The target is UBC9, the SUMO-conjugating enzyme, from Ancylostoma.

Target sequence: MAGIAAGRLAEERKAWRKDHPFGFIAKPVKNPDGTLNLFNWECAIPGKKDTIWEGGLYKIRMLFKDDFPSTPPKCKFEPPLFHPNVYPSGTVCLSLLDENKDWKPSITIKQLLIGIQDLLNNPNPDDPAQAEAYQIFCQNR

Starting antibody Fv, with heavy and light each numbered sequentially: VH: EVQLVQSGGDLVQPGGSLRLSCAVSGFTLSDYIMTWVRQAPGRGLEWVSLIISTVGSVYADSVKGRFTISRDNSKNTLYLQMNSLRVEDTAVYYCARIRSKTRSPRGLLYWGQGTLVTVSS VL: DIQMTQSPSALSASVGDRVTITCQASQDIDIYLNWYQQKPGKAPKLLIYDATNLQTGVPSRFSGGGSGTDFTFTISSLQPEDIATYYCHQTYYQFTTFGQGTKVELK

Computed backbone of the complex, before any changes:
Amino acid sequence: MAGIAAGRLAEERKAWRKDHPFGFIAKPVKNPDGTLNLFNWECAIPGKKDTIWEGGLYKIRMLFKDDFPSTPPKCKFEPPLFHPNVYPSGTVCLSLLDENKDWKPSITIKQLLIGIQDLLNNPNPDDPAQAEAYQIFCQNR
Amino acid sequence: EVQLVQSGGDLVQPGGSLRLSCAVSGFTLSDYIMTWVRQAPGRGLEWVSLIISTVGSVYADSVKGRFTISRDNSKNTLYLQMNSLRVEDTAVYYCARIRSKTRSPRGLLYWGQGTLVTVSS
Amino acid sequence: DIQMTQSPSALSASVGDRVTITCQASQDIDIYLNWYQQKPGKAPKLLIYDATNLQTGVPSRFSGGGSGTDFTFTISSLQPEDIATYYCHQTYYQFTTFGQGTKVELK
């Protein structure tokens, strides 16, 4: 039986298919039987203009729990990205993705992906996930 | 009324350079994704490049490093600077605008008239 | 890169015939596929966007279908003015690609 999380995720998919920023990818994975797994999304973020990321396409997975949207998705770069706010596992460290900080149930998948795109070139010293990457980023922009 | 008027096509030798222009009217150039598409004689359409205000410039592998897409918003003109030209770059070049303003693209709705670029000895 | 393969490369049909062209993507592109008509010496004309949506001013005899990797384009009753080459075009991500084209001729 579909829960609140599944209903919200179905609405997010419908909205994304109707309108989204060009270059971004966000889609639920398909189960072996061809049905959609709305709790596991394969996404991709294009690099932002006038940054070292420009021209690239960065794959990221969003994993949702049954209590979504009360809790944020876990967002994980695949493969892991060398970035101050990305753990060695690939997991993104961002206050928007923390239920105890800036996460709000009204935040959309579109807003998350745009926010992560911005984070790529604007690392947050208050959310360090890789200290060595942060030091290198600050020294070697 | 939306119009895309192209110029700058010519006959050039291999290794040469050429700049194509696409003067637009009826819309603000920076508000839309702009694209270059080419078509070799008797062949199909091939995407060359596009420019998006938030993502920047994107190129097909066949032209990356040789071609540069740019725009001058004060002149409402899109450019394609083509360097190190090769015989296989011979084509009619079209500029085109996306259907929707800054939203997810829904195809190329407006097209220029095309301009021929010939690269031969 | 996502390759787009059209079938057939060419076809001949009579006025009034139903014409179907297919386009296959090398990977799942959901609904982000467009169809264009091009007549000799002219720029392409957008007919269908996002697989199924008819562009304003395009006759209703044109239609599109499909999603994922397999797409169809249909002219329900071919008219003489529909003699052209037709292209599919994916806009799934920033590296867009066209199919190789399908030439439609009168029999």

Every structure and binding effect described here is computed, and none has been measured.

Round 1: Does heavy L50R/V55L with light Y32F/T91A make the binder less effective?

Prediction: Yes, far less effective. The variant has no reliable pose, so its contacts are unknown. In the starting design, heavy L50 rests against target F22, heavy V55 against target P46, and light Y32 against target H20. An arginine beside F22's nonpolar ring may be costly, though any of the substitutions could contribute. The start remains the working design.

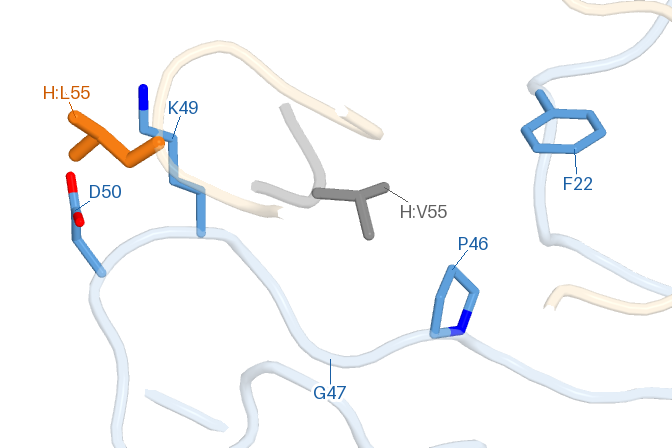
Heavy V55L, overlaid on the earlier pose near target F22, P46 and K49, with the old side chain gray, the new one orange and target residues blue. The close-ups each come from a single predicted structure, whose polar contacts are dashed; the description keeps to bonds found in a majority of the models.

Round 2: Does heavy I52A/P105L with light D28Q/I31D give better affinity than the working design has?

Prediction: No, much poorer affinity, and the binder cannot be placed with confidence. Heavy I52 and P105 both lie against target F22, light D28 forms a salt bridge with target K30, and light I31 leans on target R17. Reshaping the F22 contacts while removing a charge pair may be too much at once.

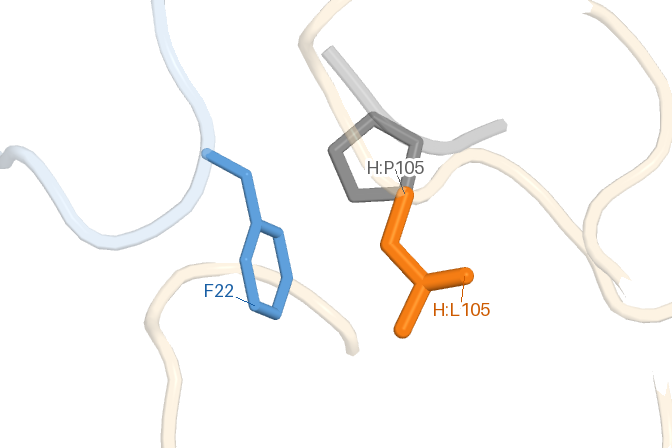
Heavy P105L beside target F22.

Round 3: What is the effect of heavy L50Y/S104R with light D30W/Y32P on binding?

Prediction: Strongly negative, with no dependable pose. Tryptophan cannot reproduce light D30's salt bridge to target R17, and proline offers target H20 no aromatic ring. Bulkier heavy residues might also crowd target F22 and disturb S104's hydrogen bonds to target D19 and H20.

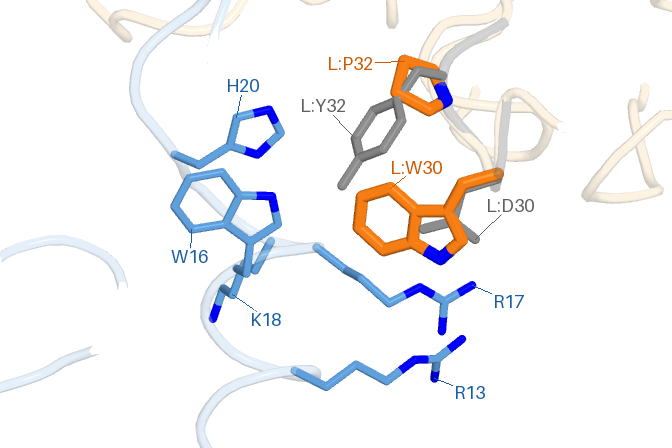
Light D30W/Y32P, overlaid on the earlier pose near target R17 and H20.

Round 4: Does heavy G56K with light D30N/Y32L weaken binding?

Prediction: Yes, greatly, and the pose is unresolved. Asparagine keeps light D30's shape but drops the charge that pairs with target R17. Meanwhile, light 32 loses its ring and heavy 56 gains a positive charge near target K49. Each is a plausible cost.

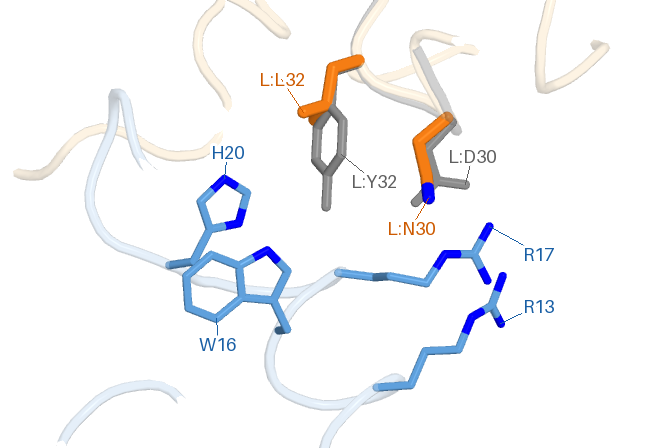
Light D30N/Y32L, overlaid on the earlier pose near target R17 and H20.

Round 5: Does heavy S104P/R106I with light D30R improve on the working design's affinity?

Prediction: No, affinity is much poorer. No trustworthy pose emerges, but the chemistry suggests reasons. Light D30R puts a positive charge where target R17 had an acidic partner. In heavy CDR-H3, proline restricts a backbone that bonds to target H20, and isoleucine lacks the polar tip that R106 offers the backbone of target K18.

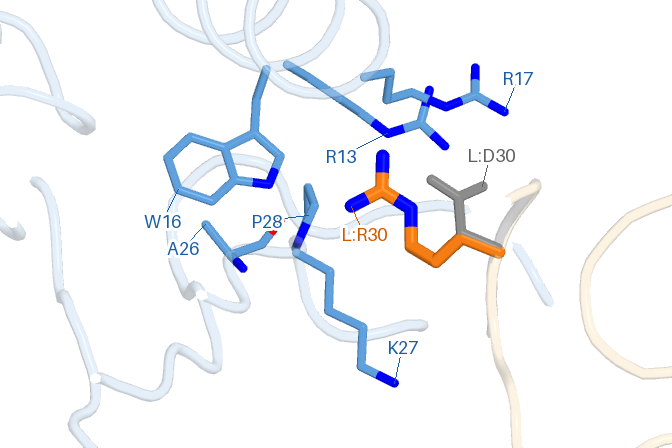
Light D30R, overlaid on the earlier pose near target R13 and R17.

Round 6: How does light D28Y/D30R/Q94L affect binding?

Prediction: Very negatively, again without a credible pose. Both aspartates that pair with target K30 and R17 are gone, as is the amide through which light Q94 bonds to the backbone of target G56. This basic patch of the target probably suits an acidic CDR-L1.

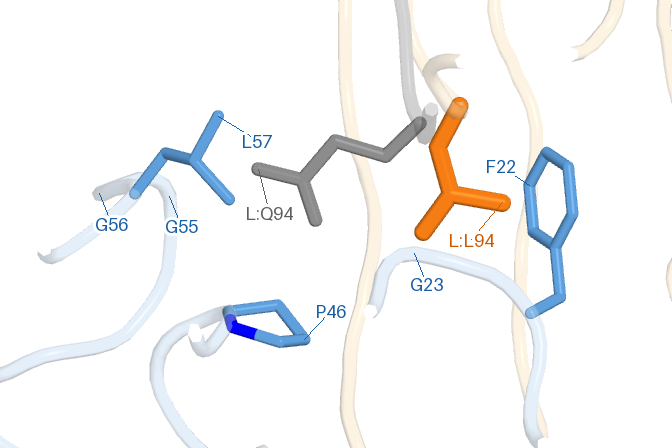
Light Q94L, overlaid on the earlier pose near target F22, G23 and G56.

Round 7: Does light T91I render the binder less effective?

Prediction: Yes, less effective. Threonine only grazes target F22, whereas isoleucine presses against it, and light D28 gains a backbone hydrogen bond with target K27. However, heavy S104 loses its packing against target D19, and light Q94 loses its bond to target G56. The extra bulk may shift the surrounding loops.

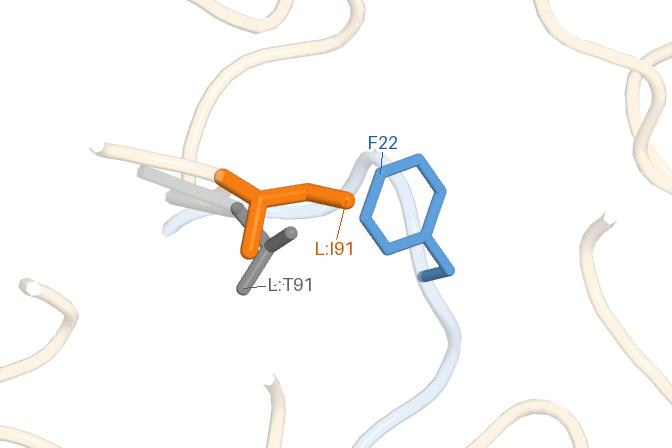
Light T91I beside target F22.

Round 8: Does heavy G56Q/S104Q with light D30H/T91L deliver better affinity?

Prediction: No, poorer affinity, with an uncertain pose. The set removes light D30's negative charge and enlarges heavy S104, which sits close to target D19 and H20. It also adds bulk at light 91, echoing round 7, but the individual effects cannot be separated.

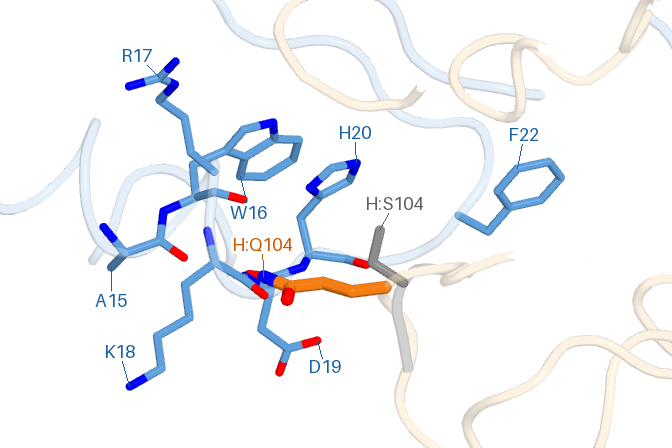
Heavy S104Q, overlaid on the earlier pose near target D19 and H20.

Round 9: What does light Y32F do to binding?

Prediction: The effect is about neutral. Phenylalanine still meets target H20 and also reaches R17, so the hydroxyl seems dispensable. Heavy R106 gains contacts with target H20 and F22, while heavy S104 loses its hydrogen bonds and heavy P105 leaves F22. These shifts may cancel, and the working design keeps tyrosine.

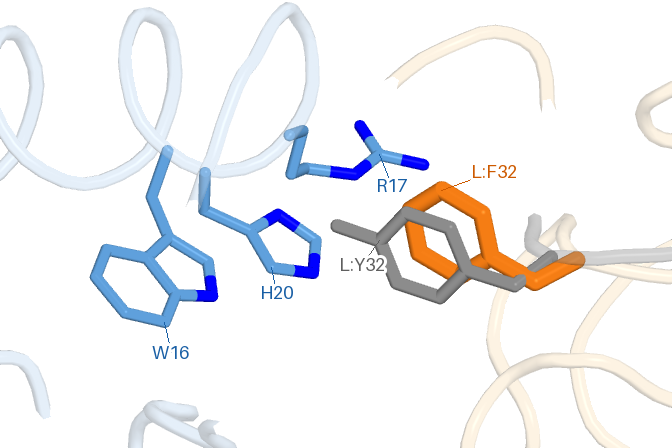
Light Y32F among target W16, R17 and H20.

Round 10: Does heavy I33F with light D30P/Y92L/Y93R make the binder less effective?

Prediction: Yes, far less, and no pose is convincing. Heavy 33 grows right beside target F22, and light 30 again loses its charge. The CDR-L3 tyrosines cover target I25, with Y93 also reaching L57, a nonpolar surface that may suit arginine poorly.

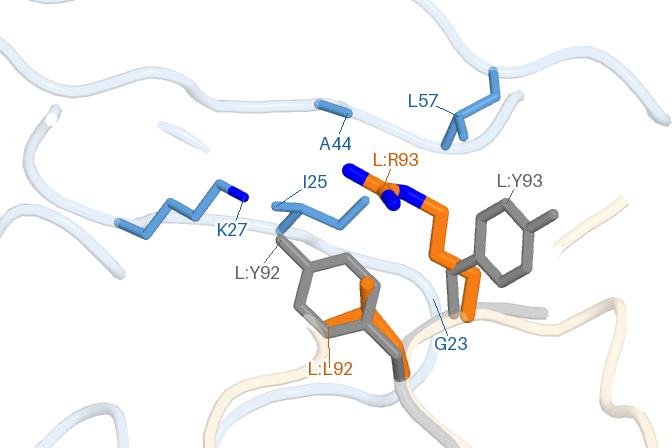
Light Y92L/Y93R, overlaid on the earlier pose near target I25 and L57.

Round 11: Does light D28F give better affinity than the working design has?

Prediction: No, poorer affinity. The ring settles against target K27, but the salt bridge to target K30 disappears. Between these lysines, a negative charge appears to be worth more than added nonpolar contact.

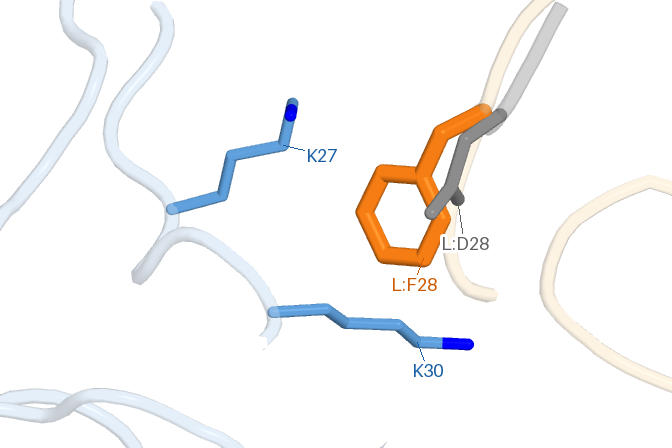
Light D28F near target K27 and K30.

Round 12: What is the effect of heavy G56V/P105R with light Y93T?

Prediction: Strongly negative for binding, leaving no reliable pose. Heavy P105R swaps a compact ring against target F22 for a long, charged chain, and G56V may constrain CDR-H2 near target K49 and E54. Light Y93T shrinks a side chain touching target I25 and L57. This round alone cannot assign blame.

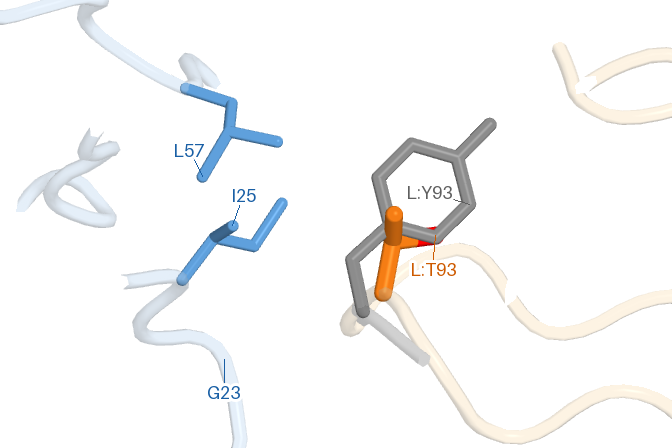
Light Y93T near target G23, I25 and L57.

Round 13: Does light Y93T by itself weaken binding?

Prediction: No, it strengthens binding. Threonine keeps the contact with target L57 and gives up I25, while neighboring light Y92 gains target K27. A smaller residue may let CDR-L3 settle more comfortably. That points to the heavy substitutions, or the combination, as the trouble in round 12. This variant becomes the working design.

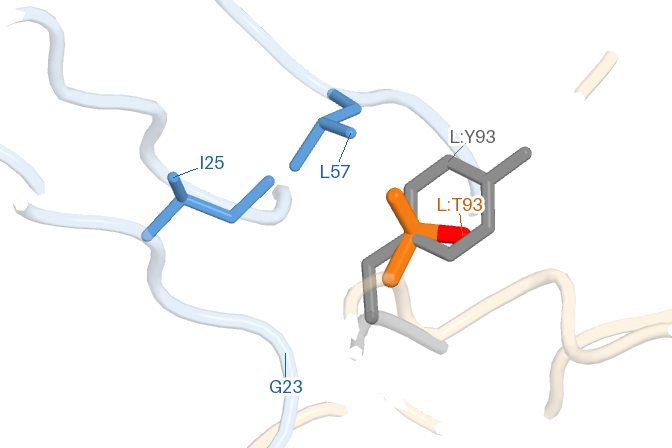
Light Y93T with target G23, I25 and L57.

Round 14: Does heavy I33V/V55I/T102G improve affinity over the working design?

Prediction: Yes, affinity is better. Heavy V33 still touches target F22, and heavy I98 now joins it. Heavy I55 keeps target P46 but loses the backbone bond to K49, while heavy 102 stays peripheral. Elsewhere, light D28 gains contact with target K27 and heavy S104 loses its packing against target D19. A closer fit around F22 may explain the gain, though no substitution is isolated. All three carry forward.

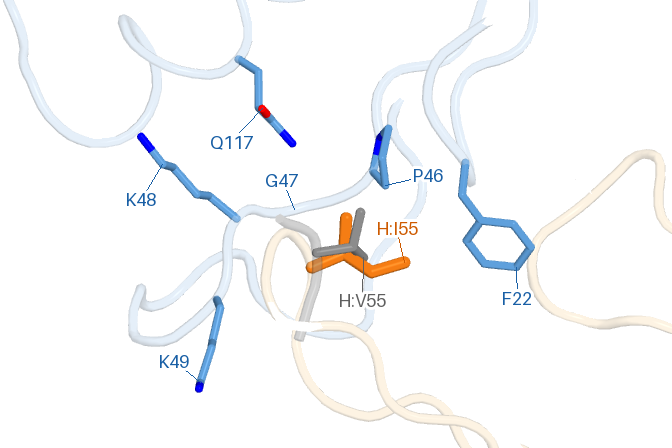
Heavy V55I near target F22, P46 and K49.

Round 15: How does heavy R103G affect binding?

Prediction: It is roughly neutral. Arginine and glycine alike only brush target H20 and F22, so the side chain seems to contribute little here. Heavy P105 loses its F22 contact without an evident penalty. The working design retains R103.

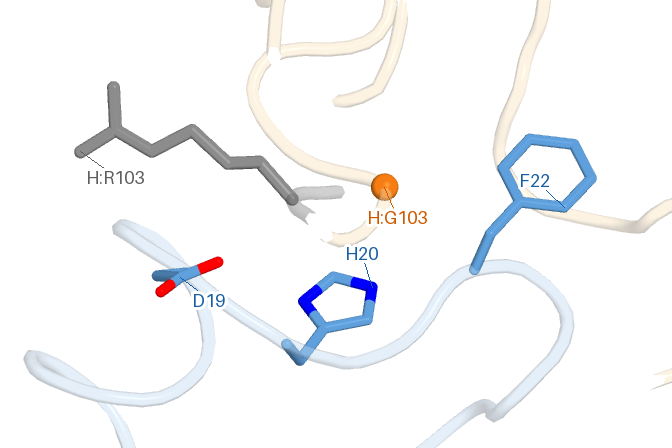
Heavy R103G near target D19, H20 and F22.

Round 16: Does heavy I52D/S57T/R106G with light Q94I render the binder less effective?

Prediction: No, more effective. Light I94 trades the hydrogen bond to target G56 for nonpolar contact with F22 and G23. Heavy T57 keeps the backbone bond to target E54 and adds another hydrogen bond to it. Heavy D52 lies against F22, which I52 had come to touch only lightly. Heavy G106 gives up the bond to target K18, while heavy R103 gains a salt bridge with target D19. The gain belongs to the whole set, which carries forward.

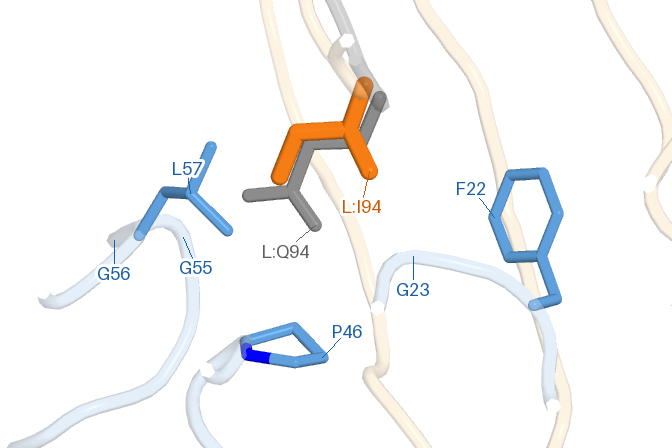
Light Q94I near target F22, G23 and G56.

The best design combines heavy I33V/I52D/V55I/S57T/T102G/R106G with light Y93T/Q94I. It is predicted to bind far better than the start, with a confidently modelled interface.

Final sequence: VH: EVQLVQSGGDLVQPGGSLRLSCAVSGFTLSDYVMTWVRQAPGRGLEWVSLIDSTIGTVYADSVKGRFTISRDNSKNTLYLQMNSLRVEDTAVYYCARIRSKGRSPGGLLYWGQGTLVTVSS VL: DIQMTQSPSALSASVGDRVTITCQASQDIDIYLNWYQQKPGKAPKLLIYDATNLQTGVPSRFSGGGSGTDFTFTISSLQPEDIATYYCHQTYTIFTTFGQGTKVELK

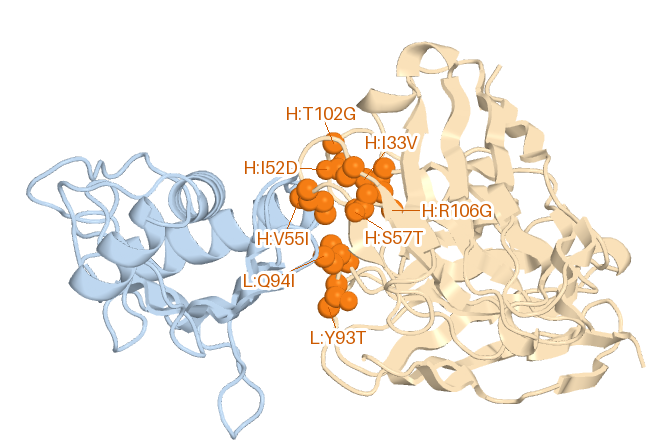
The final complex, with the target pale blue, the binder pale orange and side chains that differ from the start as orange spheres.

The predictions favor a binder that encloses target F22 with modestly sized, mostly nonpolar side chains: heavy V33, L50, I55, I98 and P105, plus light I94, with heavy D52 as the polar exception. Beside that cluster, light Y92, T93 and F95 cover target I25 and L57, and threonine is preferred to tyrosine at light 93. An aromatic ring at light 32 meets target H20, with tyrosine and phenylalanine about equal.

Around the edge, the models favor acidic residues at light 28 and 30, facing target K30 and R17. Heavy T54 and S104 supply backbone hydrogen bonds to target K49 and H20, heavy T57 bonds to target E54, and heavy R103 pairs with target D19.

The clearest things to avoid are extra bulk at light 91 and an aromatic replacement for light D28, since each lowers predicted binding by itself. Every variant lacking light D30 also fares worse, as does each that puts arginine at heavy 50 or 105, although those substitutions only ever appear alongside others.